Minibinder design against a DUF5615 domain-containing protein

Target, a bacterial DUF5615 domain-containing protein: MKFLFDANLSPRIAVRLAEVGYDASHVVDHGLLAASDEKIAAFSVNGGYVIVSADTDFTTMLALSGHTAPSLVLMRSIDKQTPADQAALLIANLPTVVDELQAGAVVTFARGHLRVRRLPLRPKH

Starting binder: NPVRRFRFRVAGLTPEQRAIVLRAMRRLLRGREPYEVDLLLGEEEEEEPEEEEDRRIARIIREVIEELRRQQ

The predicted pose of the binder on its target:
């Protein structure tokens, strides 16, 4: 499972995850720093990446499209957390949700809870 | 149809035990319809689902959580 960190998160988080054995990189590593969200999503689907982001733009895209990929990790309420704190939060909680992310999900890390929404976000029919 | 929503207290469970809860949810729902699961890591209030089928599912999951706590 590969993780792609969006421009709104520090590359240091990806480095820390890589140090403990995750396949993690940042959009800067792929020349995607200035890319549109649509391009980042297409890259992620083609390369088998789960996107990690701090804002809701990818969630909105998934809800409007009804797509079942890419899976998304949304980091909410992190404004007082350092990149090291954010990496520690992910390392502690990703084992809980790896199977859901593989199957297609939006996982939100928020203060006091971990929310899992299965893709597609759009109701069928 | 509103999104099917479930909230469960999982304080004290390990990450592996929490994954068991999510796996059980996936199997019970057989996921063709959108649903949302909040794992409450602290003492927040659980909510009962609106639909009877979902209340039955929630009851089963709460029993799984209680058994996982007992095995600690």
């Amino acid at each position: 499972m590969k993780f792609l960190f969006d421009a709104n998160l520090s590359p240091r988080i990806a480095v820390r995850l890589a140090e403990v054995g995750y396949d993690a990189s940042h959009v800067v590593d792929h020349g995607l720093l200035a890319a549109s969200d649509e391009k980042i999503a297409a890259f992620s689907v083609n390369g088998g990446y789960v996107i990690v982001s701090a804002d809701t733009d990818f969630t909105t895209m998934l809800a409007l499209s009804g797509h079942t990929a890419p899976s998304l990790v949304l980091m909410r309420s992190i404004d007082k957390q350092t990149p090291a704190d954010q990496a520690a939060l992910l390392i502690a909680n990703l084992p809980t949700v790896v199977d859901e992310l593989q199957a297609g999900a939006v996982v939100t890390f928020a203060r006091g809870h971990l929310r899992v929404r299965r893709l597609p976000l759009r109701p069928k029919h | 149809n509103p999104v099917r929503r479930f909230r469960f207290r999982v304080a004290g469970l390990t990450p592996e035990q929490r994954a068991i809860v999510l796996r059980a949810m996936r199997r019970l729902l057989r996921g063709r319809e959108p649903y949302e699961v909040d794992l409450l890591l602290g003492e927040e209030e659980e909510e009962e689902p609106e639909e009877e089928e979902d209340r039955r599912i929630a009851r089963i999951i709460r029993e799984v959580i209680e058994e996982l706590r007992r095995q600690q």

All structures here, and all gains, losses and neutral effects, are computational estimates rather than measurements.

1. When P15A is applied to the starting binder, predicted binding stays about the same. Pro15, in the binder's first helix, hydrogen-bonds to target Thr96 through its backbone, and alanine does likewise. Binder Asp38 and Leu40 pick up contacts with target His113, to no evident benefit. The starting binder remains the best design so far.

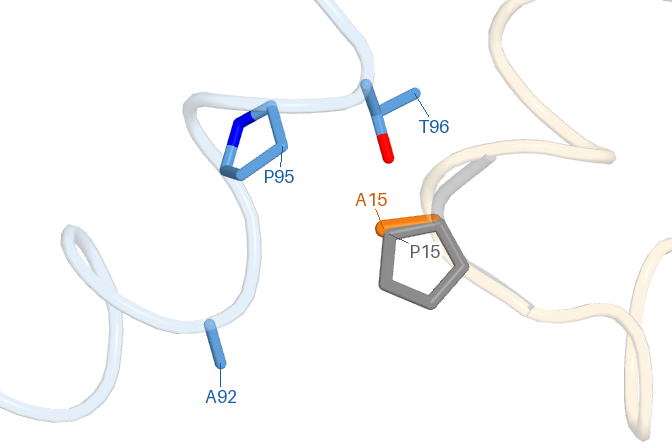
P15A beside target Ala92, Pro95 and Thr96, with the old side chain gray, the new one orange and target residues blue. Only one of the repeated predictions is pictured each time, with dashes for its possible hydrogen bonds; only those that persist from model to model count as bonds in the text.

2. Annotation for R4H, F8L and D38T together: predicted to enhance affinity. Positions 4 and 8, in the binder's first strand, make no lasting target contact before or after. In the second strand, Asp38 lies against target Arg115 and forms a salt bridge with it, whereas Thr38 hydrogen-bonds to Arg115 and rests on target His113. Threonine suits β-strands, which may help, but the trial does not separate the three mutations. All are carried forward.

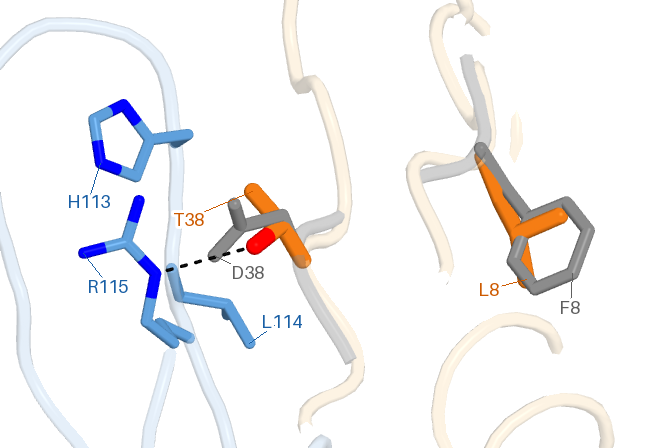
D38T and F8L, with target His113, Leu114 and Arg115.

3. The P15A form of this new design is predicted to grip the target about as tightly as the proline form. The hydrogen bond to target Thr96 again survives, as expected for a backbone contact that does not need the proline ring. The mutation is not kept.

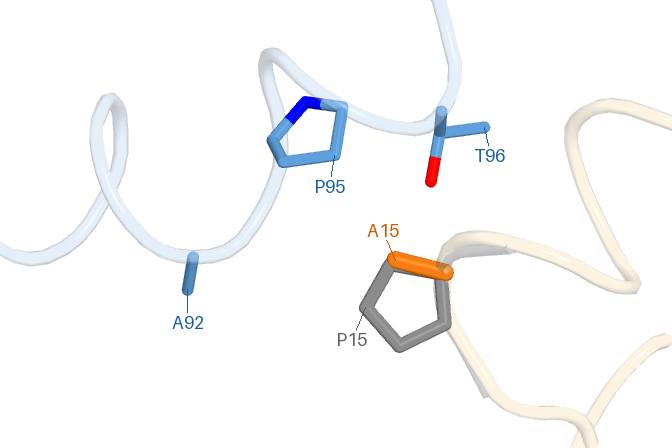
P15A, with target Ala92, Pro95 and Thr96.

4. The call on A19K, R26A and L39A together is a predicted loss for binding. In the binder's first helix, Lys19 touches target Thr96 as alanine does. Trimming binder Arg26 removes its salt bridge to target Glu100 and most of its packing against Glu100, Ala103 and Arg118. In the second strand, Ala39 retains both backbone pairing and contact with target Leu114. Losing Arg26 is a plausible cause, though any of the three may contribute, and none is kept.

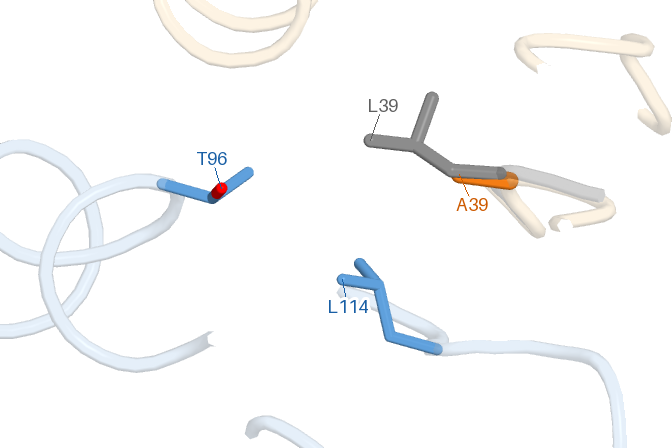
L39A, with target Thr96 and Leu114.

5. Modelling suggests that R7F, L22A and L41P together severely hinder recognition of the target, and the variant cannot be placed on it reliably. Beforehand, binder Arg7 sits near the like-charged target Arg115, Leu22 nestles against target Thr96, Glu100 and Val116, and loop residue Leu41 touches target Gly112 and His113 while pairing with the Gly112 backbone. Alanine may leave a hollow, and proline, lacking an amide hydrogen, may break the pairing. The effects cannot be separated, and all three mutations are dropped.

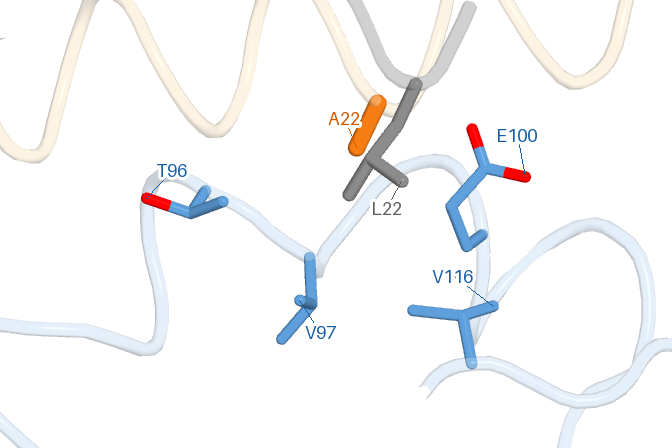
L22A, with the variant laid onto the earlier design's pose beside target Thr96, Val97, Glu100 and Val116.

6. Were the binder to take on R18N, the predicted result would be a large loss of binding. Both arginine and asparagine at this first-helix position lie against target Thr96, so the contacts do not explain the drop. Asparagine's poor fit to helices and the lost positive charge are possible causes. Arg18 stays.

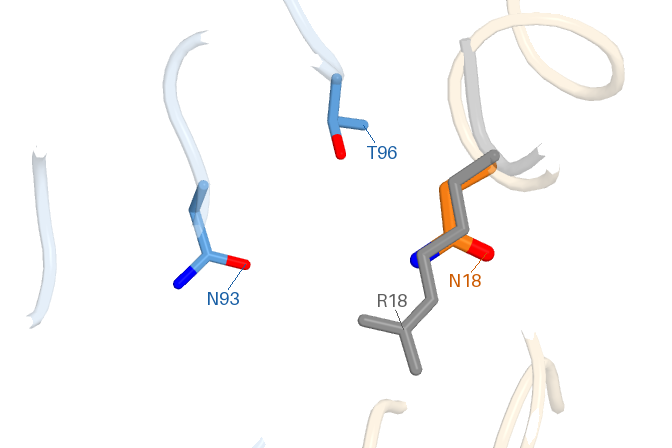
R18N, with target Asn93 and Thr96.

7. When R27E is applied, binding is expected to strengthen. Position 27, in the binder's first helix, has no persistent target contact with either side chain. The charge reversal might suit the target's arginine-rich strand at a distance, or ease repulsion among the helix's own arginines, but both ideas are inferences. R27E joins the best design so far.

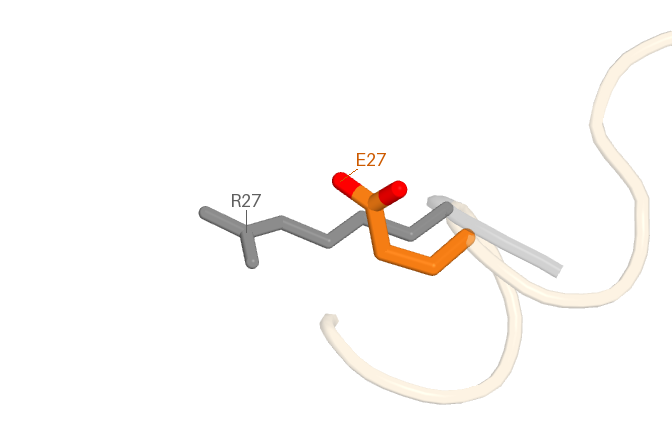
R27E, with no target residue close enough to be drawn.

8. Annotation for P15A, now alongside Glu27: predicted to be roughly affinity-neutral. Binder Ala15 once more preserves the backbone hydrogen bond to target Thr96, suggesting that either compact residue serves here. Pro15 is retained.

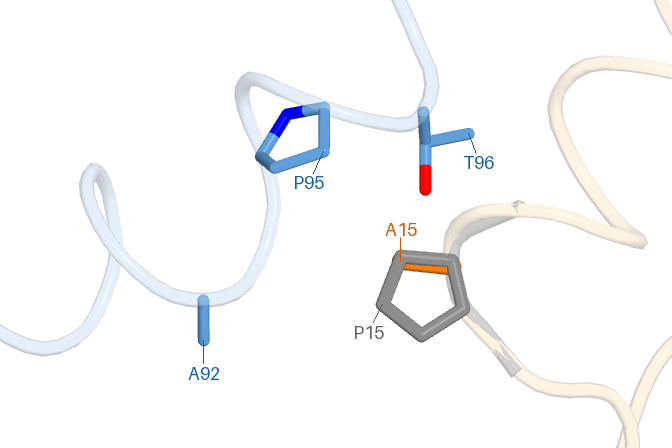
P15A, with target Ala92, Pro95 and Thr96.

9. The N1S form of the binder is computed to hold the target about as tightly as the best design so far. Asn1, at the binder's N-terminus, leans on target Pro123, while serine has no settled contact. That terminal packing therefore seems to be worth little. The mutation is not kept.

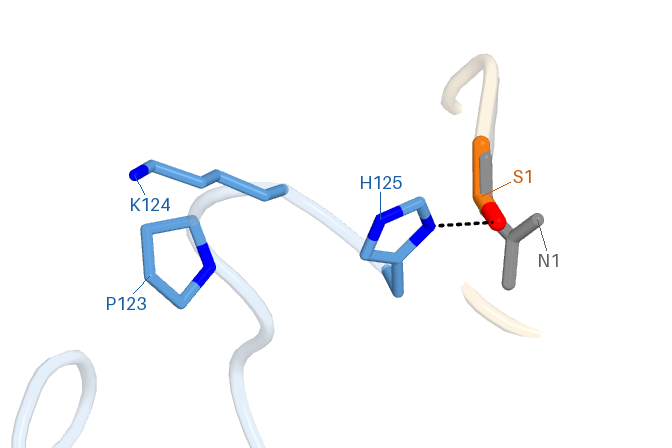
N1S, with target Pro123, Lys124 and His125.

10. E66R counts as a predicted win for binding. Neither glutamate nor arginine at this position in the binder's second helix engages the target consistently, so the contacts offer no explanation. Arginine might stabilize the helix by pairing with nearby binder glutamates such as Glu63. The mutation is carried forward.

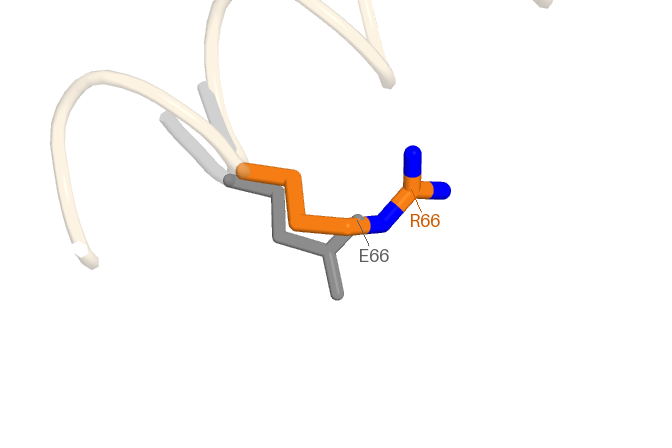
E66R, with no target residue near enough to be shown.

11. Modelling suggests that L22I hinders recognition of the target. Binder Leu22 reaches target Thr96, Glu100 and Val116, while isoleucine loses Thr96. Binder Arg26, a helical turn away, also stops packing against target Glu100 and Arg118. Since the two side chains are the same size, the likely problem is shape: isoleucine branches closer to the backbone and may fill this space less well. Leu22 stays.

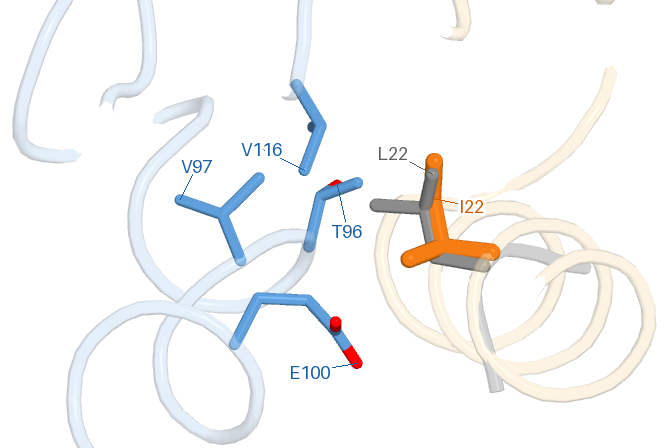
L22I, with target Thr96, Val97, Glu100 and Val116.

12. Were the binder to take on A19L, the computed result would be weaker binding. Leucine keeps alanine's contact with target Thr96 and extends to target Asp99, but binder Arg26 no longer packs against target Glu100. A bulky nonpolar group may be a poor neighbour for aspartate, or may nudge the helix out of position. Ala19 stays.

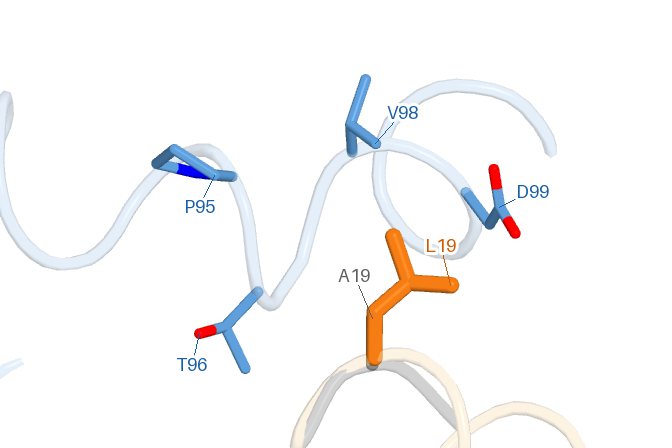
A19L, with target Pro95, Thr96, Val98 and Asp99.

13. When P15Y is applied, binding is predicted to weaken. Binder Tyr15 maintains the backbone hydrogen bond to target Thr96 and adds packing against target Ala92, so no lost contact accounts for the result. Given that proline and alanine fare alike, the aromatic ring may be too large for this end of the helix. The mutation is dropped.

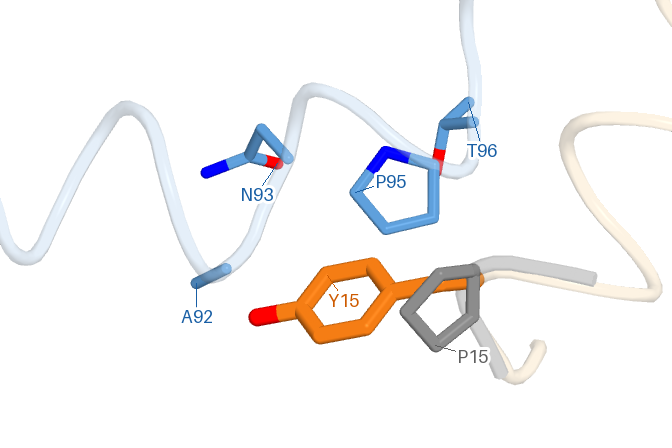
P15Y, with target Ala92, Asn93, Pro95 and Thr96.

14. Annotation for N1S, E63R and E67R together: little change in predicted affinity. In this comparison, neither the binder's N-terminal residue nor the two second-helix positions hold a stable target contact, before or after. As a set, these mutations do not repeat the gain from the similar charge reversal at position 66, and none is kept.

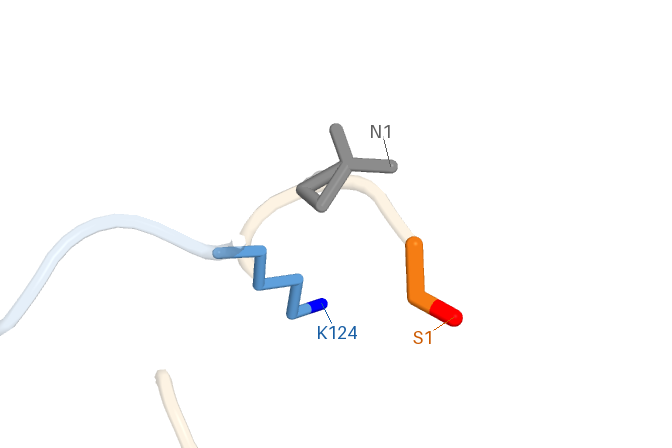
N1S, with target Lys124.

15. The L41N form of the binder is predicted to grip the target less tightly. In the loop after the binder's second strand, Asn41 still pairs with the backbone of target Gly112 but gives up leucine's packing against Gly112 and His113. This suggests that the nonpolar side chain contributes beyond the backbone hydrogen bond. Leu41 stays.

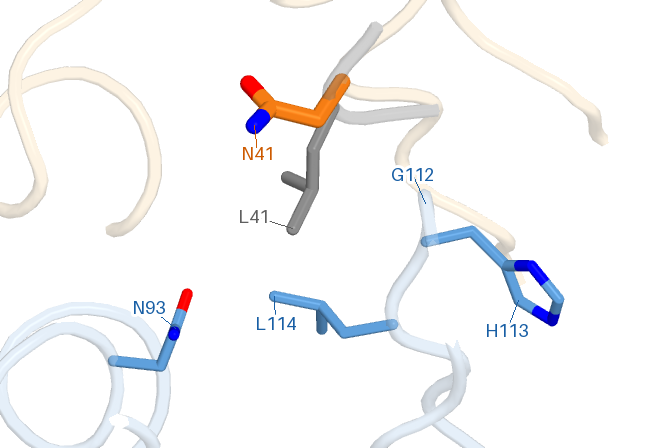
L41N, with target Asn93, Gly112, His113 and Leu114.

16. The call on R26G, E36N and L39V together is a heavy predicted loss for binding. Binder Gly26 loses the salt bridge and packing with target Glu100 and only grazes target Arg118. In the second strand, Asn36 still touches target Arg117 but forfeits glutamate's salt bridge and packing with target Arg115. Binder Val39 keeps the backbone pairing and contact with target Leu114. The lost charge pairs and a helix-loosening glycine are likely contributors, though no mutation is isolated. None is kept.

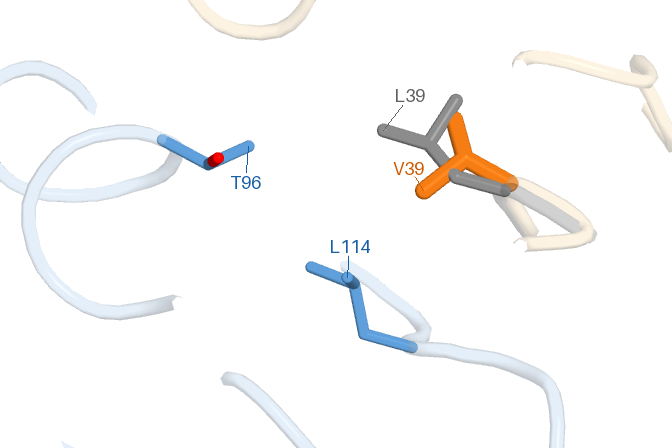
L39V, with target Thr96 and Leu114.

The best design overall carries R4H, F8L, R27E, D38T and E66R. It is predicted to bind far better than the starting binder, and its interface is modelled with confidence.

Final binder: NPVHRFRLRVAGLTPEQRAIVLRAMRELLRGREPYEVTLLLGEEEEEEPEEEEDRRIARIIREVIRELRRQQ

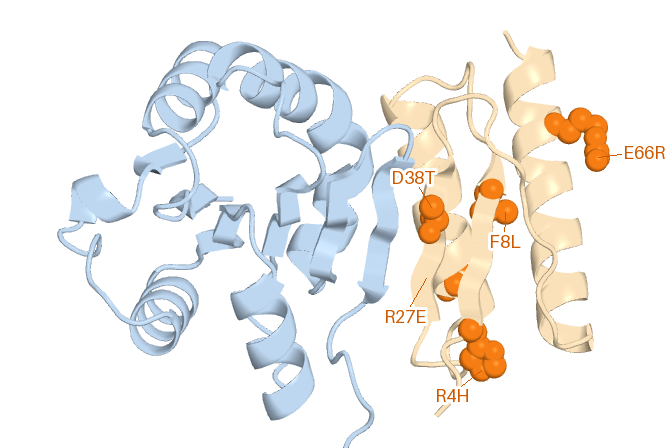
The final complex, with the target pale blue, the binder pale orange and the side chains that differ from the start as orange spheres.

The predictions favor a binder that pairs a strand with the target's Gly112 to Arg118 stretch and lays a helix across target Thr96 to Glu100. Binder Val37, Leu39 and Leu41 make backbone hydrogen bonds with target Val116, Leu114 and Gly112, respectively, and position 41 does better with nonpolar leucine than with asparagine. Acidic Glu36 pairs with target Arg115, while binder Pro34, Tyr35 and Thr38 rest on target Pro123, Arg118 and His113. The side-chain preferences at 36, 38 and 39 are tentative, since these positions change only in combined trials.

On the binder's helix, the predictions favor compact proline or alanine at 15, arginine at 18, small alanine at 19 and leucine at 22, all gathered around target Thr96. Binder Arg23 and Arg26 supply positive partners for target Asp99 and Glu100, though neither is tested alone. The changes to avoid are added bulk at 15 or 19, β-branching at 22, asparagine at 18 or 41, and combinations that strip the salt bridges from 26 or 36. Away from the interface, the predictions also favor Glu27 and Arg66, opposite charge reversals that suggest the placement of a charge matters more than the binder's net charge.